Engineer: The target is a DUF6538 domain-containing protein from Enterobacteriaceae.

Target sequence: MRYKPNQYLICDSYGNYYLRITLPVYMQPFFEGKRTFVRSLHTSNLRVARRKRDQIADEYHCLRESVAPVNSTIENTLELLRSKAKYAKTATRMQDTASSCPSLLKILEIYLTINSTKKKPATLAKARKAVEMFLSYRKKPDIALQDVSRTTVTGWIEHMQKTLSQQSIANYISPMAQLWELASSRYHDVR

Starting minibinder: SMDELMDMLEMAQKQGNAKGMKETTERMVEAAEDEDDKERLRPLLEMVKINHRPMQRFLKLMGQ

Backbone model:
Amino acid sequence: MRYKPNQYLICDSYGNYYLRITLPVYMQPFFEGKRTFVRSLHTSNLRVARRKRDQIADEYHCLRESVAPVNSTIENTLELLRSKAKYAKTATRMQDTASSCPSLLKILEIYLTINSTKKKPATLAKARKAVEMFLSYRKKPDIALQDVSRTTVTGWIEHMQKTLSQQSIANYISPMAQLWELASSRYHDVR
Amino acid sequence: SMDELMDMLEMAQKQGNAKGMKETTERMVEAAEDEDDKERLRPLLEMVKINHRPMQRFLKLMGQ
């Protein structure tokens, strides 16, 4: 037996059977916001009412199982996309308050936030390490991106070549290039 | 108009509009400029397509 004998059934004072389903909150919008879905089964015969109930209940449970994961996915996707847009707007406002060009640490913060769920922790840690190594080379706590020239980058590469393999250098250059691409997409003055 | 499409999808969800959810998600995939966003939206579109069919079938059963 798929359902209890009288599950989803009610009978009025005249002996007519109705289907009654109490709707979970996530289903209510599909039923005009109502908490309860009620429909006449157009019968006073209990056996007929149960047969119609079984058919409708089967379809309702199929629908419910398809809607629950869709609702959750929609909510999570919209939250992510809206959060990404808000962060981009915040980055632009920070540009207006400090300068038209962000600092290296500011762009790193934006990169880590945007990619916190999209990239592996090891990838994010490598980006952080690359920035730390560059700032240590420049002997500064932070640096505006507009103050970083091609000559500065070339000097950093040559410095690393003294102690690091080409593979290690490539591993630190890649995340730095990604930071510049991110900054140039968000800020007018970044090269 | 990704912001407008996101509002439309949220409204379609709140209204229980399965057809609207499908159509709006399709437009969001086309409108997304970032391939990462497109790749995130494509699985959602497939899920919404599935939801559209069961909703249509249920409404037909109920005479709507």

Analyst: All structures and binding outcomes here are a computer model's predictions about the interface, not measurements.

Engineer: What does R40M, in the binder's third helix, do?

Analyst: It is predicted to be neutral. Arginine lies against the target's T77 and L80, and methionine keeps both while also reaching L81. A nonpolar side chain suits those leucines, but the extra contact brings no clear gain, so the starting design stays.

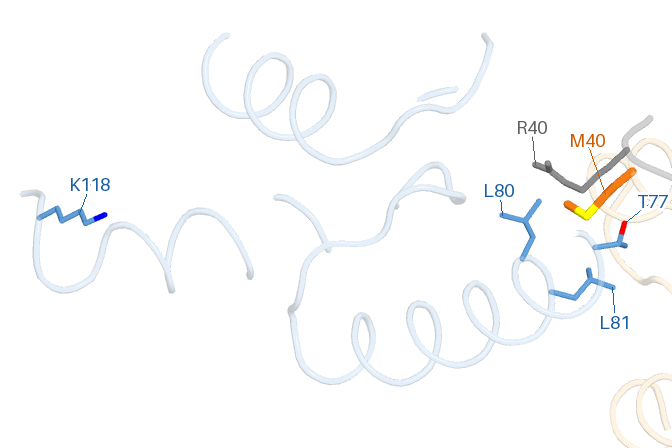
The R40M swap, with the old side chain in gray, the new one in orange, and target residues T77, L80, L81 and K118 in blue. Here and below, any dashes link polar atoms that lie close in one sampled model; the text follows the consensus of the predictions, so the two can differ.

Engineer: And D37S, earlier in that helix?

Analyst: The modelled interface holds level. Aspartate touches the target's L81 and forms a salt bridge with K84, whereas serine only hydrogen bonds to K84. The binder's D36 picks up a salt bridge to that lysine, which may compensate. The swap is not kept.

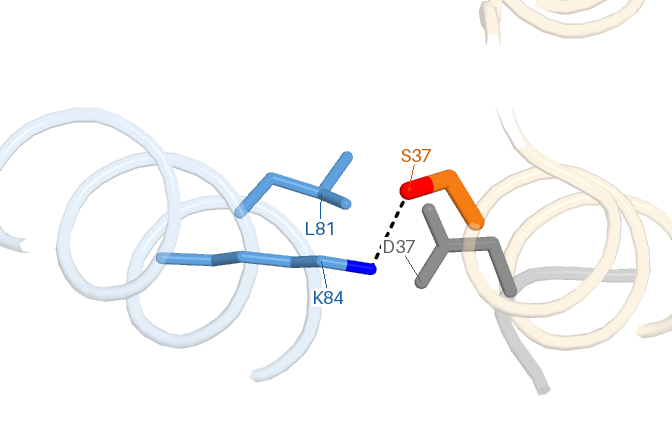
The D37S swap beside target residues L81 and K84.

Engineer: What about Q64H, at the binder's C-terminus?

Analyst: That mutant is predicted to be neutral too. Glutamine only grazes the target's R39, while histidine hydrogen bonds to it. A bond at a probably mobile, exposed chain end may be worth little, and Q64 stays.

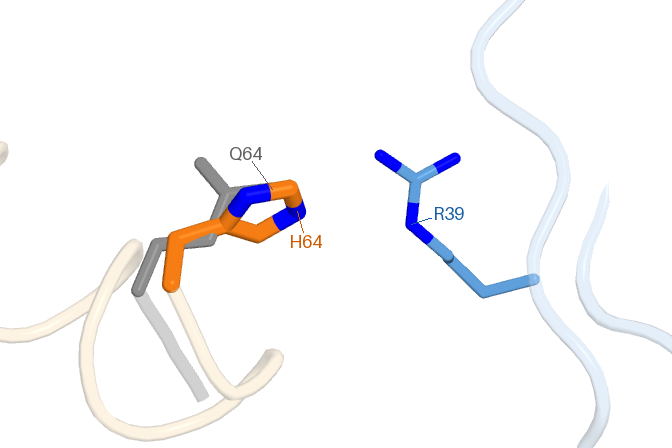
The Q64H swap with target residue R39.

Engineer: How does E10A, in the first helix, fare?

Analyst: The modelled interaction is about as strong as before. Glutamate rests against the target's L78 and pairs with the charge of R82, and alanine scarcely reaches either. Those contacts appear dispensable, though removing them offers no advantage.

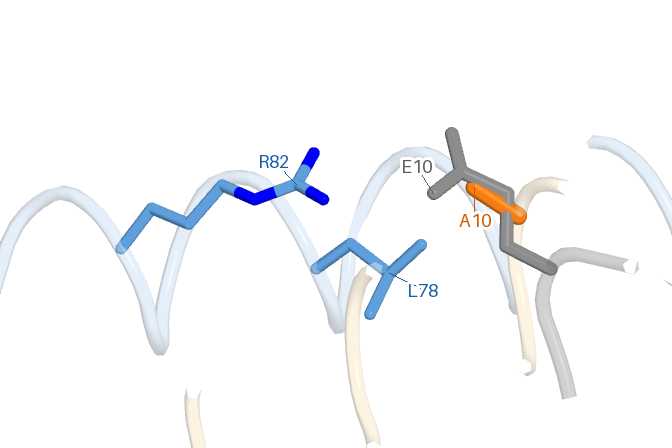
The E10A swap with target residues L78 and R82.

Engineer: Back at the terminus, what does Q64D do?

Analyst: It is predicted to be neutral. An acid could in principle pair with the target's R39, but aspartate loses even glutamine's faint touch and finds no lasting partner. Together with the histidine mutant, this suggests the position contributes little.

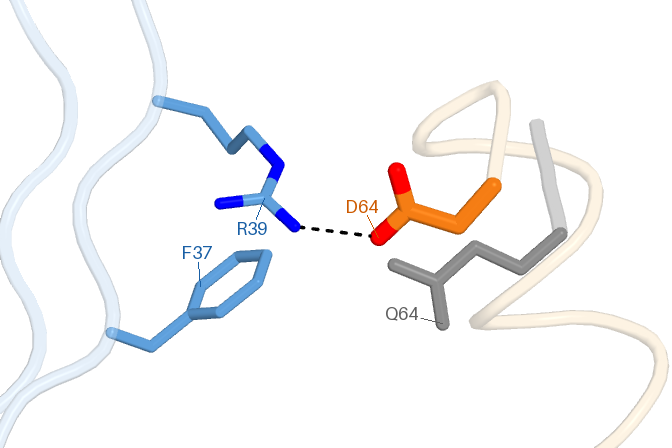
The Q64D swap with target residues F37 and R39.

Engineer: And E10S, with a small polar side chain?

Analyst: The modelled interface neither improves nor deteriorates. Like alanine, serine gives up the salt bridge and only brushes the target's L78 and R82. Both small residues are tolerated, but neither replaces E10.

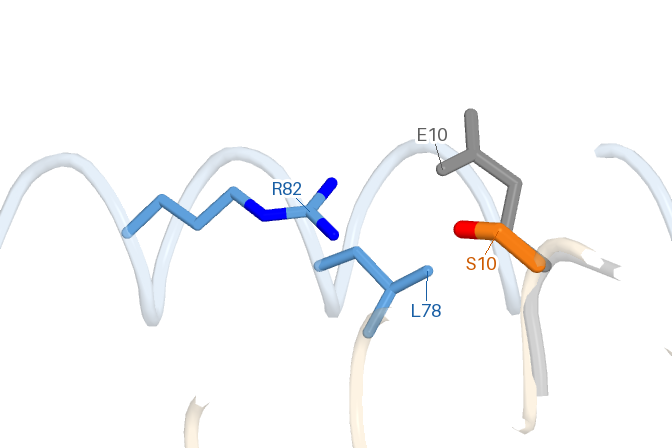
The E10S swap with target residues L78 and R82, the old binder overlaid on the new pose.

Engineer: What happens with R57Y, in the third helix?

Analyst: Predicted stability is essentially unchanged. Arginine lies along the target's E59 and forms a salt bridge with it, while tyrosine makes no persistent contact. The binder's L61 also loses touch with the target's I56 and E59. The contacts don't explain why these losses cost so little.

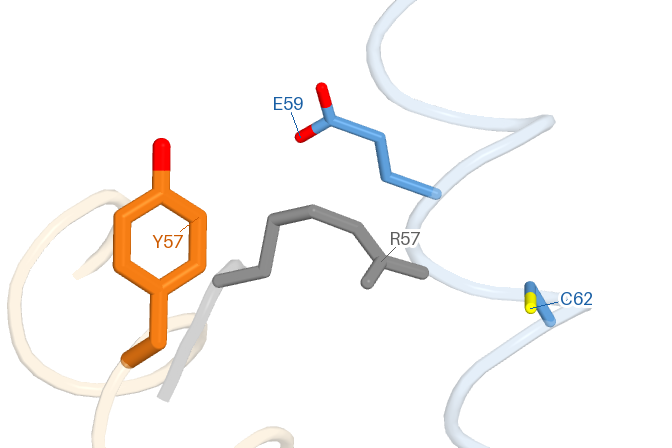
The R57Y swap with target residues E59 and C62.

Engineer: How about D7I, in the first helix?

Analyst: It is predicted to be neutral, so the starting sequence is still the best design so far. Aspartate's salt bridge to the target's R82 disappears, isoleucine finds no regular partner, and the binder shifts position. Its M55 trades the target's L63 for F31 and V67, its F58 trades E59 for L23, and its M62 leaves I56. These gains and losses may roughly cancel.

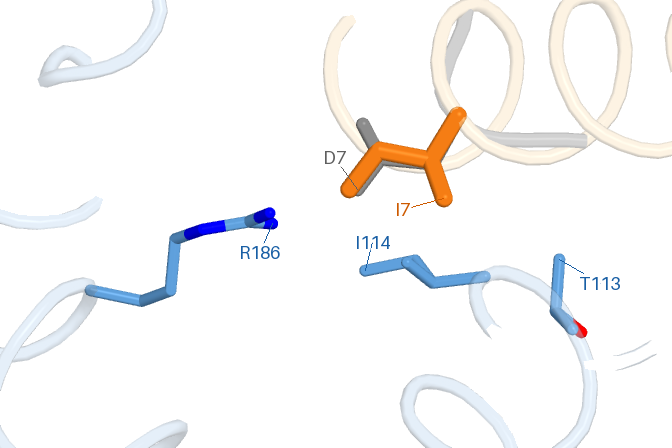
The D7I swap with target residues T113, I114 and R186, the old binder overlaid on the new pose.

Engineer: What does N51L, midway along the third helix, do?

Analyst: The modelled interface improves greatly, and this mutant becomes the best design so far. Asparagine hydrogen bonds to the target's S66 and touches V70. Leucine gives up the bond and nestles against both residues. This part of the target is largely nonpolar, so leucine probably fits better than an amide, which is costly to remove from water.

The binder's contacts change elsewhere too. Q13 meets the target's F30, and K14 and G16 form backbone-to-backbone hydrogen bonds with the target's E32 and F30, respectively. Meanwhile, the binder's L9 leaves the target's I74, and Q13 loses its bond to the target's N71 backbone. Some of the gain may come from this rearrangement.

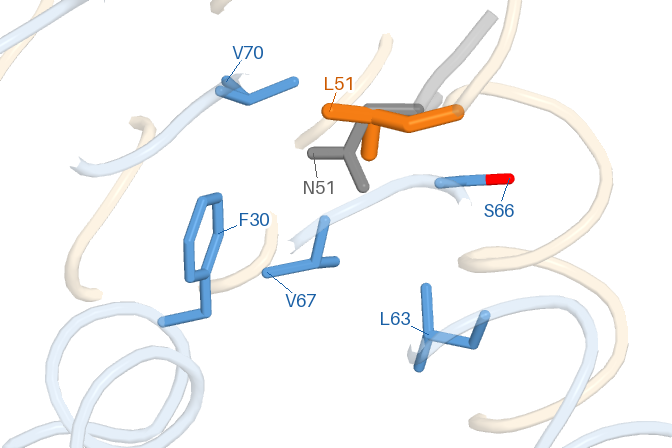
The N51L swap among target residues F30, L63, S66, V67 and V70.

Engineer: With L51 carried forward, what does M6E do in the first helix?

Analyst: It is predicted to destabilize the complex and is dropped. Methionine spreads across the target's L78, L81 and R82. Glutamate keeps L78 and forms a salt bridge with R82, but loses L81. The charge pair apparently fails to repay the lost nonpolar contact, even though the binder's L51 now also reaches the target's F30.

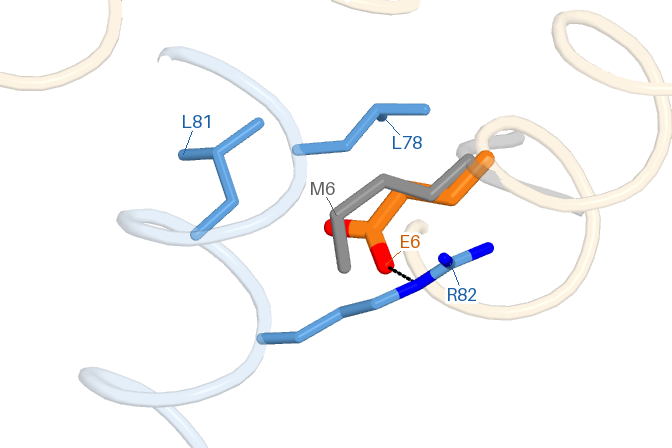
The M6E swap with target residues L78, L81 and R82.

Engineer: And L44A, in the third helix?

Analyst: The modelled interaction gets weaker, so L44 stays. Leucine sits against the target's T73 and I74, while alanine only skims them and T77, probably leaving the space underfilled. Elsewhere, the contacts that the binder's Q13, K14 and G16 gain with N51L disappear. Its L9 meets the target's I74 and L78, and its Q13 bonds to the N71 backbone again, so the effect may not be purely local.

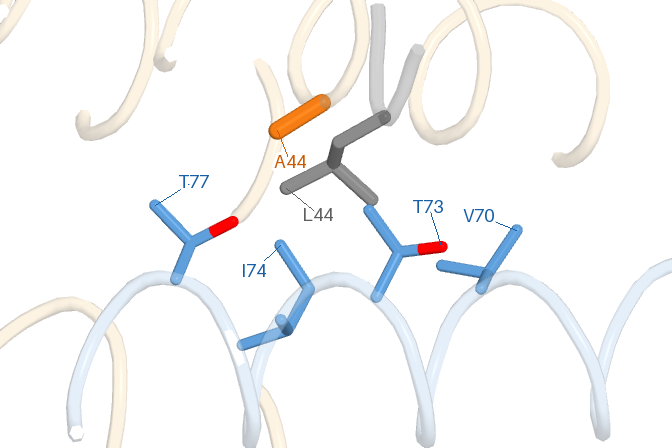
The L44A swap with target residues V70, T73, I74 and T77.

Engineer: What about P54M, further along that helix?

Analyst: It is predicted to be strongly beneficial, and the best design so far now carries both N51L and P54M. Proline and methionine touch the same target residues, C62 and L63, so the partners alone don't explain the gain. Proline lacks the backbone hydrogen needed for regular helical bonding. Methionine may relieve that strain while fitting the nonpolar surface more closely.

Elsewhere, the binder's L9 returns to the target's I74, and its Q13 moves from F30 to N71, bonding to the backbone there. The binder's E10 leaves the target's L78, and its K14 loses the backbone bond to E32. Similar shifts accompany L44A, so they are unlikely to account for the improvement alone.

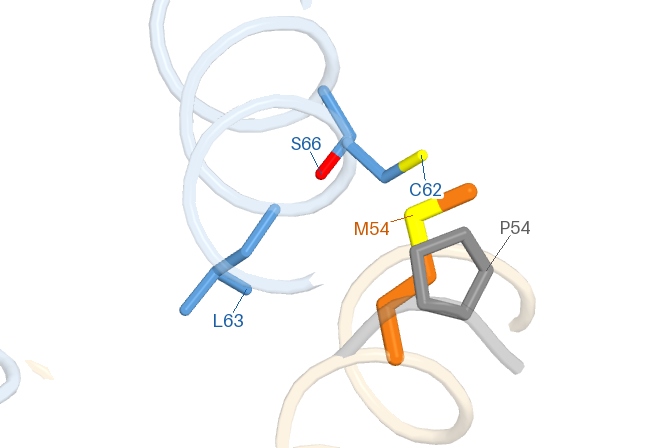
The P54M swap with target residues C62, L63 and S66.

Engineer: How does M6E behave on this new background?

Analyst: Here it is predicted to be neutral. Glutamate again forms a salt bridge with the target's R82, but this time keeps methionine's contacts with both L78 and L81. Retaining L81 may be why the earlier penalty is absent. With no clear gain, M6 stays.

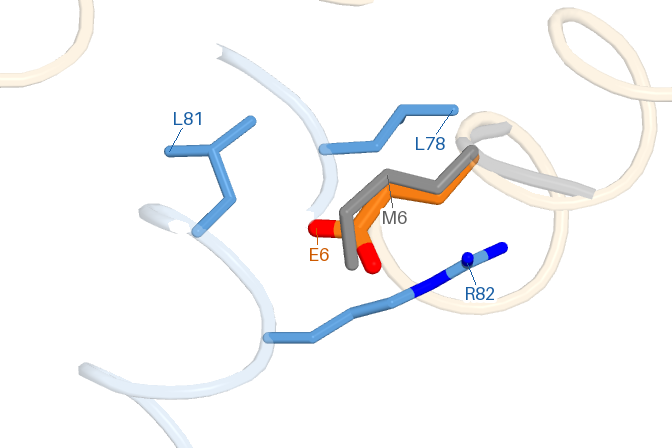
The M6E swap beside target residues L78, L81 and R82.

Engineer: What does D3E, near the binder's N-terminus, do?

Analyst: The modelled interface is much the same. Neither acid holds a contact with the target, so lengthening the side chain while keeping its charge probably alters little. The swap is set aside.

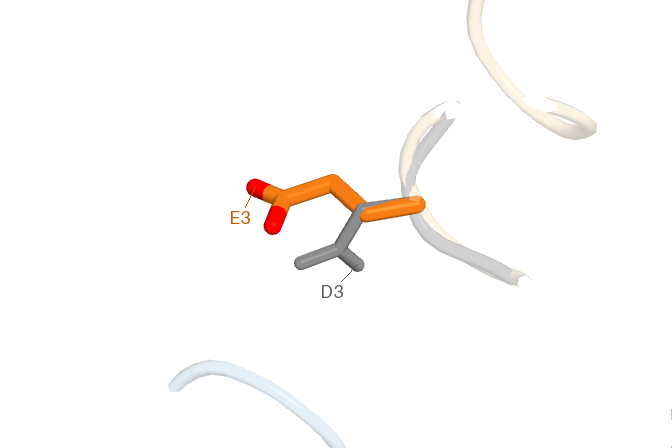
The D3E swap, with the old binder overlaid on the new pose and no target residue near enough to draw.

Engineer: And K19R, in the second helix?

Analyst: This mutant is predicted to be neutral and is not adopted. Both side chains are positively charged, and neither settles against the target, which likely explains the lack of effect.

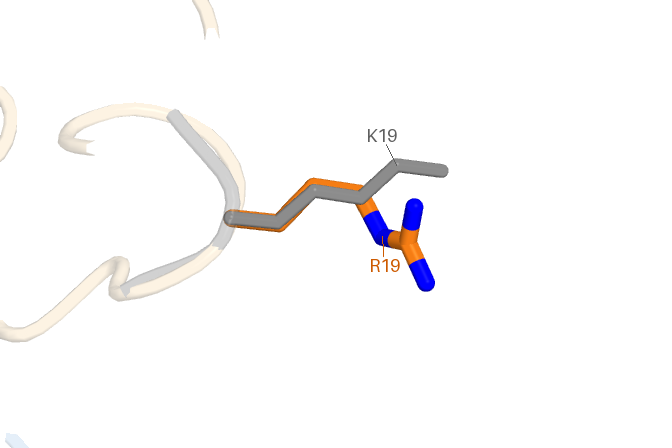
The K19R swap, with no target residue near enough to draw.

Engineer: What does R40M do alongside L51 and M54?

Analyst: The modelled interaction again gets neither stronger nor weaker. Arginine now touches only the target's L80, and methionine adds T77 and L81. Broader nonpolar contact here makes little difference on either background, so R40 remains.

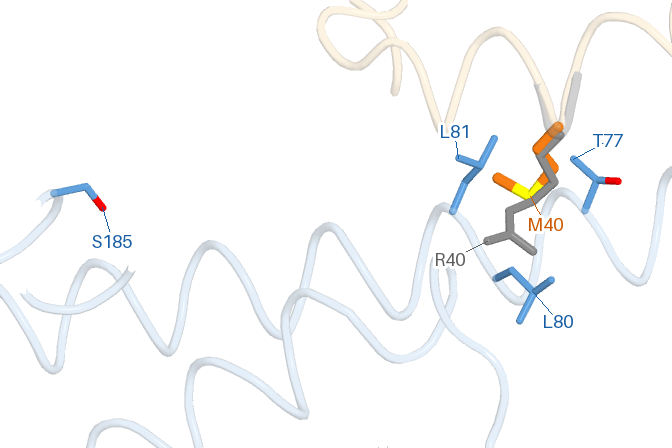
The R40M swap with target residues T77, L80, L81 and S185.

Engineer: How does V48F, in the third helix, turn out?

Analyst: It is predicted to be neutral and is not kept. Valine just grazes the target's V70, whereas the larger phenylalanine reaches I74. The binder's E10 and L51 gain contacts with the target's L78 and S66, respectively, but its L44 loses I74, and its Q13 loses its close fit and backbone bond to N71. The ring seems mostly to redistribute contacts.

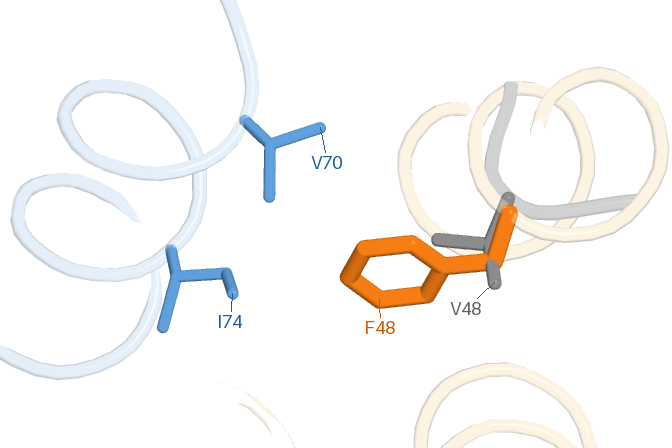
The V48F swap with target residues V70 and I74.

Engineer: Which design is best overall?

Analyst: The one carrying N51L and P54M, whose predicted binding is far better than the starting design's and whose interface is modelled with confidence.

Its sequence is: SMDELMDMLEMAQKQGNAKGMKETTERMVEAAEDEDDKERLRPLLEMVKILHRMMQRFLKLMGQ

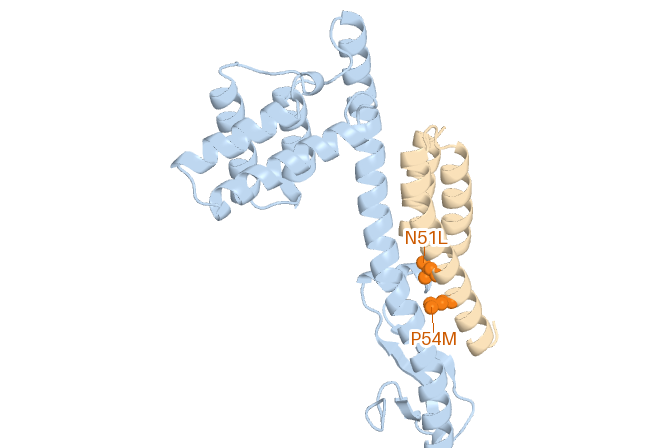
The whole final complex, with the target in pale blue, the binder in pale orange, and the side chains that differ from the start as orange spheres.

Engineer: So what does this target want from a binder?

Analyst: The predictions favor a helix with a continuous, well-filled nonpolar face. On the binder, that means leucine at 51, which ends up against the target's F30, V67 and V70, and methionine rather than proline at 54, against C62 and L63. It also means keeping leucine's bulk at 44, against the target's T73, I74 and T77. The binder's M47, M55, F58, L61 and M62 extend this face, with F58 among the target's aromatic F31, F37 and Y60, though no swap tests those positions.

At binder position 6, methionine is the safer choice for covering the target's L78 and L81, since glutamate is predicted to be deleterious on one background and neutral on another. The salt bridges from binder positions 7, 10, 37 and 57 each seem dispensable in the starting design, but their joint removal is untested. Extra contacts at 40, 48 and 64 bring no clear benefit. What the predictions disfavor is a polar amide at 51, a proline at 54, or a side chain as small as alanine at 44.